Side-chain changes in a minibinder against an N-acetyltransferase domain-containing protein

The target was an N-acetyltransferase domain-containing protein from Pseudomonadota.

Target sequence: MSNWTDPPTLEGGHVTLRPLAPEDRDALLSAAADGRLWELFYTVAPGPETIDDWFAHAFRERGEGRGMPFAVLDAGGSVVGTTRYLRMNRAHRRVEIGGTFYAARAQRTGLNTEAKLLLLTHAFELLDCVCVQFRTDWFNKPSQRAIERLGVKLDGVLRGQRIMPDGRVRDTMVYSVLAHEWQGVKLNLETMLARGGRAK

Starting binder sequence: SELTEEEFILEMRRLFFRLMWEFARSGLSREERRERMRRAFEELFREHGRSAEEFEEIMEIILEQLEDFENDGYFDN

Predicted starting complex, target first:
């Protein structure tokens, strides 16, 4: 098939992204339960009652060419979370990066920075994307700051975009990076990684 | 009560955002908001048999989030 359908393995110094597999179920459930993840009031990480539906949805989206889910492995080879391409559109050469959660223990490393570097490099340099999008909750200020620090530009706010499991109507921030902006964003990510992945 | 972990998380989210909405419409000080948030969550944890240790860990996260919104001017008219 094509690079748009065949999920790669992307390797860095701090992280490996490989295709999500059904056997990752218990590791991802454990990562979602690790101390802090369910304490983030904005994400919809799966729990014991929802993990099977979560996997079924991810694999259905992959089979239909709209998604590409990854297991995220730390330097020791342990599965510590997941991320994915979403809303893949080959005809318009666009993807979103999202569906991301990590165990709390992984959040103090350069893992997320390198994961984004690997995904953006693959999207722009192999998939030849013209645009990569990010979405996050209006209330999720840490996520907004993290995206904005990359040099990614706000497209707008989708007001009332979804109803969260807790009943709250969410406004969704939409950000994009364009192909002609990629080299500057790449330098930012590489600089953040060179400083040991420390958060400011 | 008989809440699963996922149901308890949803109850925490409902309480958090209800309070954020109330705070945005009130003239409470930073200290008053922290006191209201702590009292409400302490009651929620007690009602569902959650430990004081878990409560304190979660309150640390809640107060950090509240501070982010205060610094962004969310509660300013």
């Amino acid at each position: 098939m094509s690079n748009w359908t065949d999920p790669p393995t992307l390797e860095g110094g701090h992280v490996t992204l490989r295709p999500l597999a059904p056997e990752d179920r218990d590791a991802l459930l454990s990562a979602a339960a690790d101390g802090r993840l369910w304490e983030l009031f904005y994400t919809v990480a799966p729990g014991p009652e929802t993990i099977d539906d979560w996997f079924a949805h991810a694999f259905r989206e992959r089979g239909e060419g709209r998604g590409m889910p990854f297991a995220v492995l730390d330097a020791g080879g342990s599965v510590v979370g997941t991320t994915r391409y979403l809303r893949m559109n080959r005809a318009h050469r666009r993807v979103e990066i999202g569906g991301t959660f990590y165990a709390a223990r992984a959040q103090r490393t350069g893992l997320n920075t390198e994961a984004k570097l690997l995904l953006l490099t693959h999207a722009f340099e192999l998939l030849d994307c013209v645009c990569v999008q990010f979405r996050t909750d209006w209330f999720n200020k840490p996520s907004q700051r993290a995206i904005e620090r990359l040099g990614v530009k706000l497209d707008g706010v989708l007001r009332g975009q979804r109803i969260m499991p807790d009943g709250r109507v969410r406004d969704t921030m939409v950000y994009s990076v364009l192909a002609h902006e990629w080299q500057g964003v790449k330098l930012n990510l590489e600089t953040m990684l060179a400083r040991g992945g420390r958060a400011k | 009560s008989e809440l699963t972990e996922e149901e308890f998380i949803l109850e925490m989210r409902r309480l958090f955002f209800r309070l954020m909405w109330e705070f945005a419409r009130s003239g409470l000080s930073r200290e008053e908001r922290r006191e209201r948030m702590r009292r409400a969550f302490e009651e929620l944890f007690r009602e569902h048999g959650r430990s004081a240790e878990e409560f304190e860990e979660i309150m640390e996260i809640i107060l950090e989030q509240l501070e982010d919104f205060e610094n962004d001017g969310y509660f300013d008219n």

No experiment stands behind the structures or binding outcomes described here; all are computed predictions.

The first design combined T4→K, E6→A, F17→M and E54→M, and recognition of the target was predicted to deteriorate sharply. In the starting binder, F17 on helix 1 had nestled among the target's F41, Y42, F139 and R168, while E6 hydrogen-bonded to the target loop at G47, E49 and T50. Binder T4 and E54 had made little or no contact. The variant could not be placed reliably on the target. Losing the aromatic ring or the hydrogen bonds may have been responsible, and the starting design remained the running best.

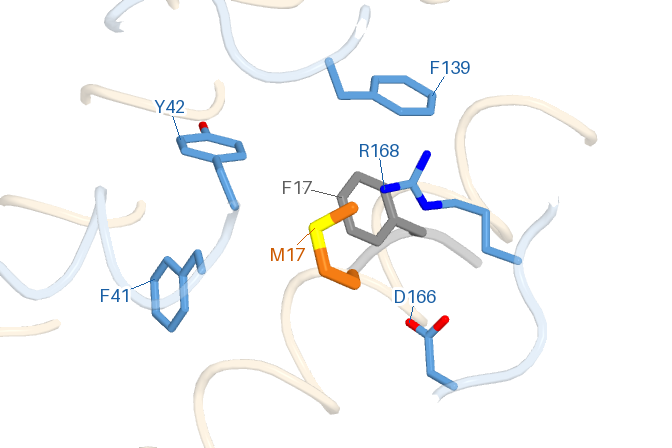
F17→M, with the old side chain in gray, the new one in orange, and target residues F41, Y42, F139, D166 and R168 in blue. These views use one predicted model apiece and draw its polar contacts as dashes; some don't hold up in repeat predictions, and the text doesn't count them.

For the design carrying S1→G, I9→D, Q65→H and D72→S, binding was expected to be stronger than the running best's. Where I9 had made no lasting contact, D9 lay against the target's R36 and L40 and formed a salt bridge with the arginine. On helix 3, H65 gave up the glutamine's hydrogen bond to target Y42 but rested against both F41 and Y42. Binder positions 1 and 72 stayed peripheral. The new charge pair and ring packing were both plausible causes, and all four mutations were carried forward.

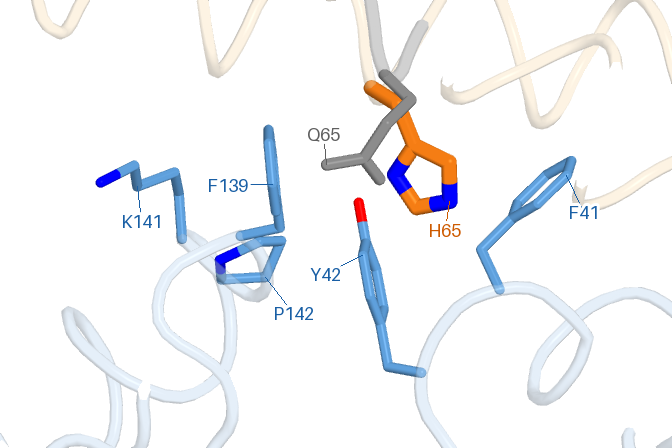
Q65→H, with target residues F41, Y42, F139, K141 and P142.

Within the binder, R13→Q decreased the predicted affinity and was not kept. The arginine had hydrogen-bonded to the target backbone at L40 and T43 and leaned on L40, F41 and D166. Glutamine preserved the bond to L40 but no longer engaged T43 or F41. The site therefore seemed to prefer a long side chain able to donate several hydrogen bonds, perhaps also for its positive charge beside target D166.

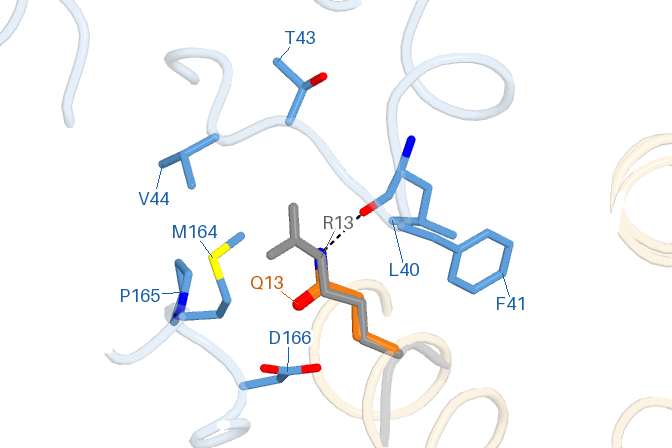
R13→Q, with target residues including L40, F41, T43 and D166.

Modelled binding after L10→M, F17→V, E54→D and S72→W was much weaker. In the running best, L10 had touched the target's P165 and D166, F17 had occupied its aromatic patch, E54 had paired with its R36, and S72 had only grazed its K141. No dependable arrangement emerged for the variant, which was discarded. Valine is too short to replace a phenyl ring's packing, so suspicion again fell on the loss of F17, although that mutation was not isolated.

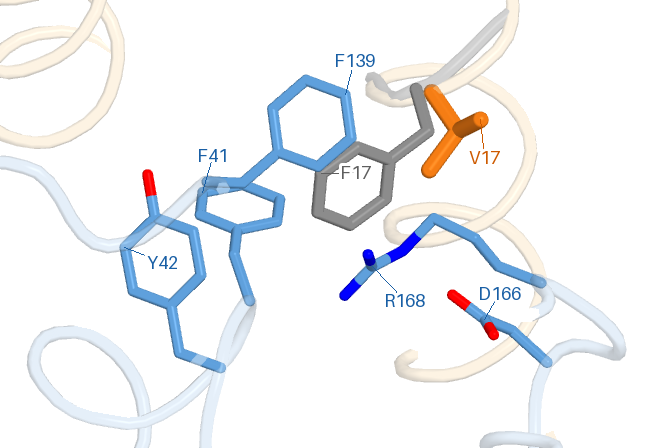
F17→V laid onto the earlier design's pose, with target residues F41, Y42, F139, D166 and R168.

With F69→I, recognition of the target was predicted to improve greatly. The phenylalanine on helix 3 had contacted target F139 and K141, whereas isoleucine contacted F139 alone, and the binder's D68 and S72 now settled against K141. A more compact hydrophobic residue may have let this end of the helix sit more snugly, even while touching less of the target itself. This design became the running best.

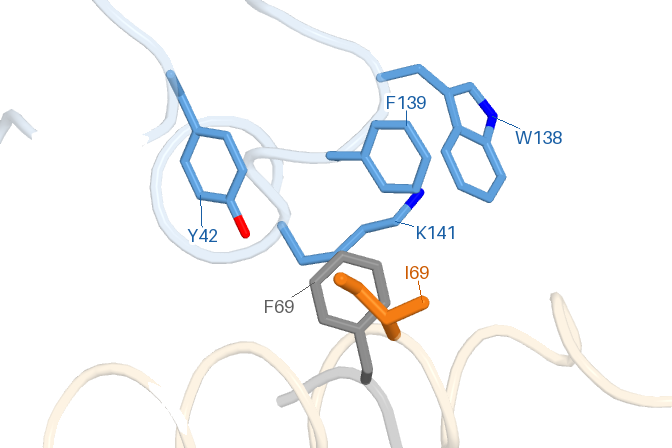
F69→I, with target residues Y42, W138, F139 and K141.

For the E6→V, I61→M, H65→V and Y74→M design, binding was expected to be far weaker than the running best's. V6 lost the glutamate's faint contact with the target loop from G47 to E49, and V65 retained target Y42 but not F41. M61 reached target W38 as well as L37, while M74 kept the tyrosine's partners, W138 and F139. Removing rings from beside the target's aromatic residues may have outweighed the added contact. None of the mutations was retained.

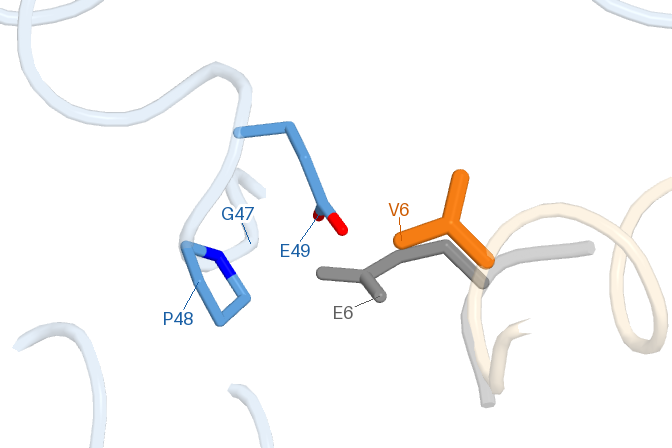
E6→V, with target residues G47, P48 and E49.

Together, M20→L, F23→M, R46→E and A52→E increased the binder's computed affinity. Of these residues, only L20 on helix 1 met the target, resting on F139 where methionine had made no consistent contact. Nearby, binder F16 gained contact with target Y42, and binder I58 with target F41. Better packing over the aromatic patch was a reasonable explanation, though the other mutations could have acted through the binder's fold or overall charge. All four passed into the new running best.

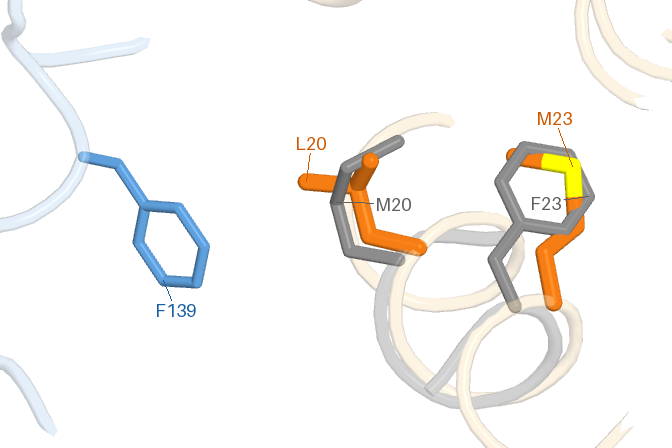
M20→L and F23→M, with target residue F139.

Predicted binding after E6→A, D9→Y, L20→M and I69→A was much weaker, and the design was set aside. A6 no longer reached the target's G47 and E49. Y9 lay on target L37 and L40 but could not form the salt bridge to R36, and binder E5 lost its own bridge to that arginine. M20 and A69 both still touched target F139, although alanine offers little surface. Lost charge pairing and thinner packing probably cost more than was recovered elsewhere, as in a new hydrogen bond from binder H65 to target Y42.

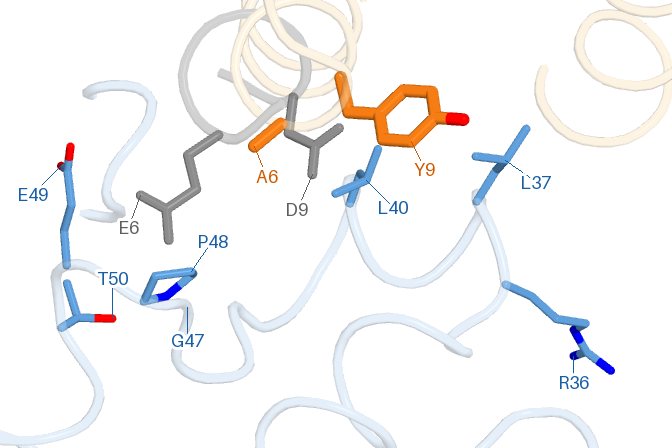
E6→A and D9→Y, with target residues including R36, L37, L40, G47 and E49.

When F16→L was made in helix 1, recognition was predicted to deteriorate. Phenylalanine had spanned the target's F41 and Y42, but leucine reached only F41. Binder R13 and I58 also lost their packing against target L40, and I58 lost F41 too. The ring thus appeared to support its neighbors' contacts in a way that a smaller hydrophobic group did not, and F16 stayed.

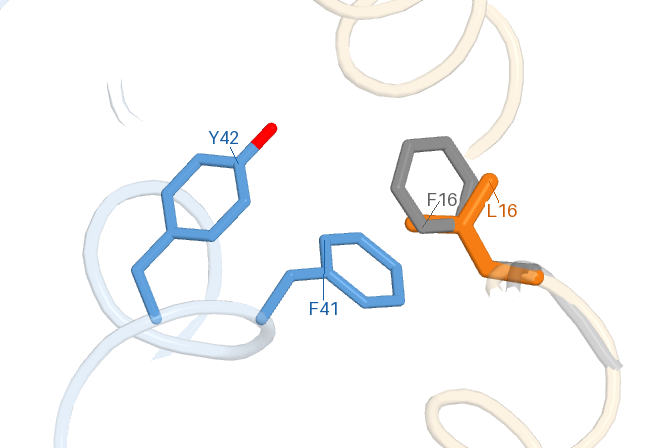
F16→L, with target residues F41 and Y42.

For the design with L20→M, H65→A, D68→E and S72→N, the expectation was much weaker binding than the running best's. M20, E68 and N72 preserved their predecessors' contacts, including the salt bridge from position 68 to target R145. A65, however, merely brushed target Y42, where histidine had covered both F41 and Y42, and binder R13 lost its salt bridge to target D166. Truncation at position 65 was the likeliest cause, though unproven, and the mutations were dropped.

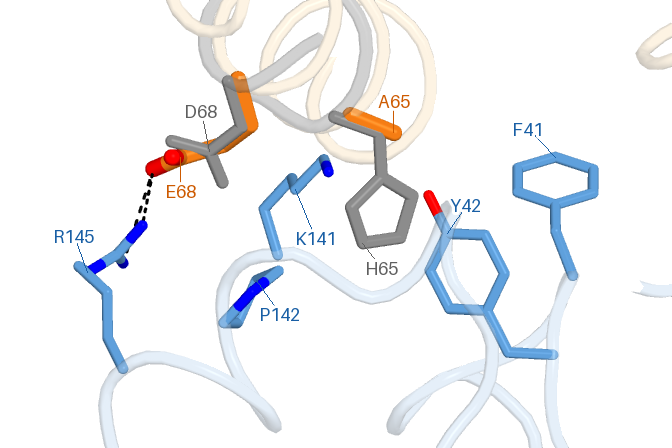
D68→E and H65→A, with target residues F41, Y42, K141, P142 and R145.

Within the binder, D9→T, E54→I, E57→D and I58→V greatly decreased the modelled affinity. The first two removed salt bridges to target R36, and the bridge from binder E5 disappeared with them. The shorter D57 fell away from target L37, while V58 only skimmed L37 and left L40 and F41. This side of the interface seemed to have lost both charge pairing and hydrophobic cover, and the running best stood.

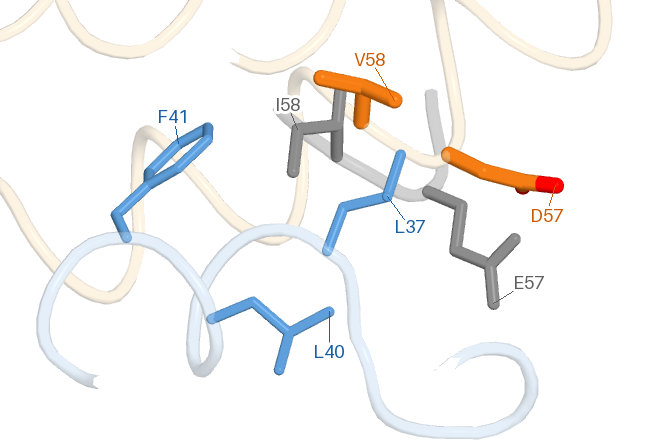
I58→V and E57→D, with target residues L37, L40 and F41.

Binding after R14→H, F16→V, I58→W and I69→Y was computed to be far weaker, and the design went no further. Previously, R14 had lain against the target's D166, F16 against its F41 and Y42, I58 against its L37, L40 and F41, and I69 against its F139. The variant's position was too uncertain to interpret. Shrinking residue 16 and returning a ring to residue 69 both ran against the earlier single mutations, and tryptophan may have crowded position 58.

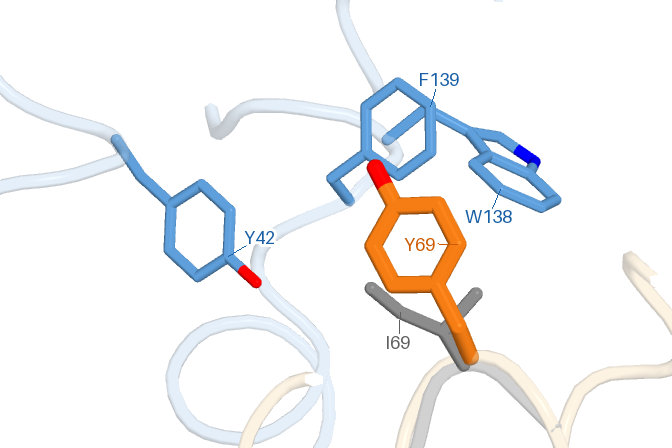
I69→Y laid onto the earlier design's pose, with target residues Y42, W138 and F139.

With S72→W, near the end of helix 3, recognition was predicted to worsen. Tryptophan kept the serine's contact with target K141 and added W138, and binder R14 gained a hydrogen bond to the backbone of target D166. These added contacts did not explain the decline. Serine was retained.

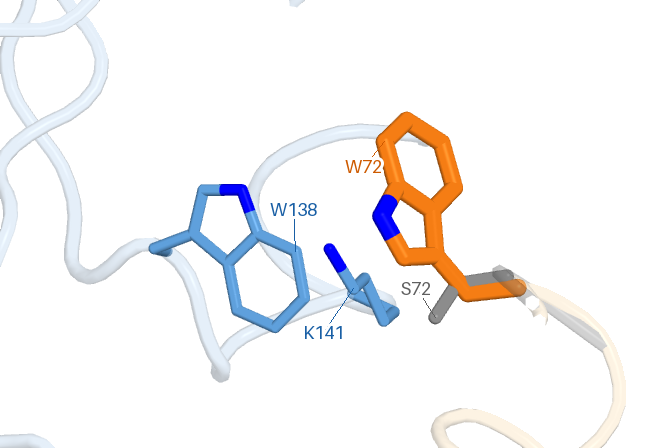
S72→W, with target residues W138 and K141.

For the I58→L design, binding was expected to be about on par with the running best's. Leucine kept contact with target F41 but gave up L37 and L40. This suggested that a hydrophobic side chain long enough to reach F41 sufficed here, which would also fit the earlier valine's failure to reach it. With no clear gain, isoleucine stayed.

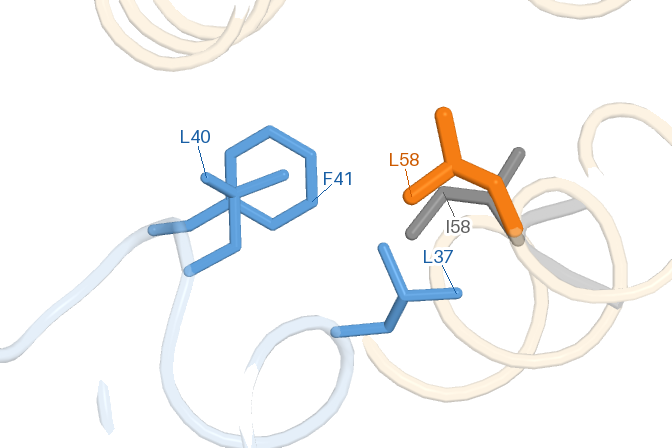
I58→L, with target residues L37, L40 and F41.

In combination, R13→N, R14→N, H65→V and D68→Q sharply decreased the predicted affinity and left no trustworthy model of the complex. The running best had formed salt bridges from R13 to target D166 and from D68 to target R145, which neutral amides cannot reproduce. Binder R14 had also rested on target D166, and H65 on target F41 and Y42. Losing R13 probably contributed, given the glutamine result, but the effects could not be separated, and none of the mutations was kept.

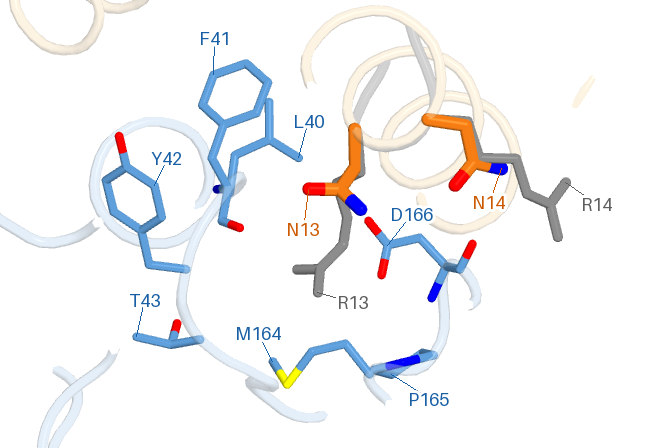
R13→N and R14→N laid onto the earlier design's pose, with target residues including L40, F41, T43 and D166.

The best design overall was therefore the seventh, which carried S1→G, I9→D, M20→L, F23→M, R46→E, A52→E, Q65→H, F69→I and D72→S. It was predicted to bind far more strongly than the starting design, and its interface was modelled with confidence.

Final binder sequence: GELTEEEFDLEMRRLFFRLLWEMARSGLSREERRERMRRAFEELFEEHGRSEEEFEEIMEIILEHLEDIENSGYFDN

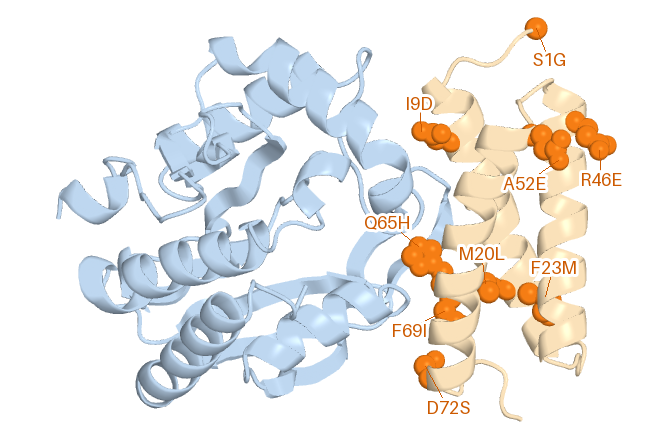
The whole final complex, with the target in pale blue, the binder in pale orange, and side chains that differ from the start as orange spheres.

The predictions favored a binder whose helices 1 and 3 closely covered the target's aromatic F41, Y42, W138 and F139. On the binder, this meant phenylalanines at 16 and 17, histidine at 65, tyrosine at 74 in the following loop, and medium-sized aliphatic side chains at 20, 58 and 69. Around that core they favored complementary charges: binder R13 reaching the target backbone and D166, acidic residues at 5, 9 and 54 facing target R36, and another at 68 facing target R145. Single mutations gave the firmest support to R13, F16 and I69, and argued against tryptophan at 72. Designs with several mutations further suggested avoiding the loss of F17, small side chains at 58, 65 or 69, and removal of the acids around target R36.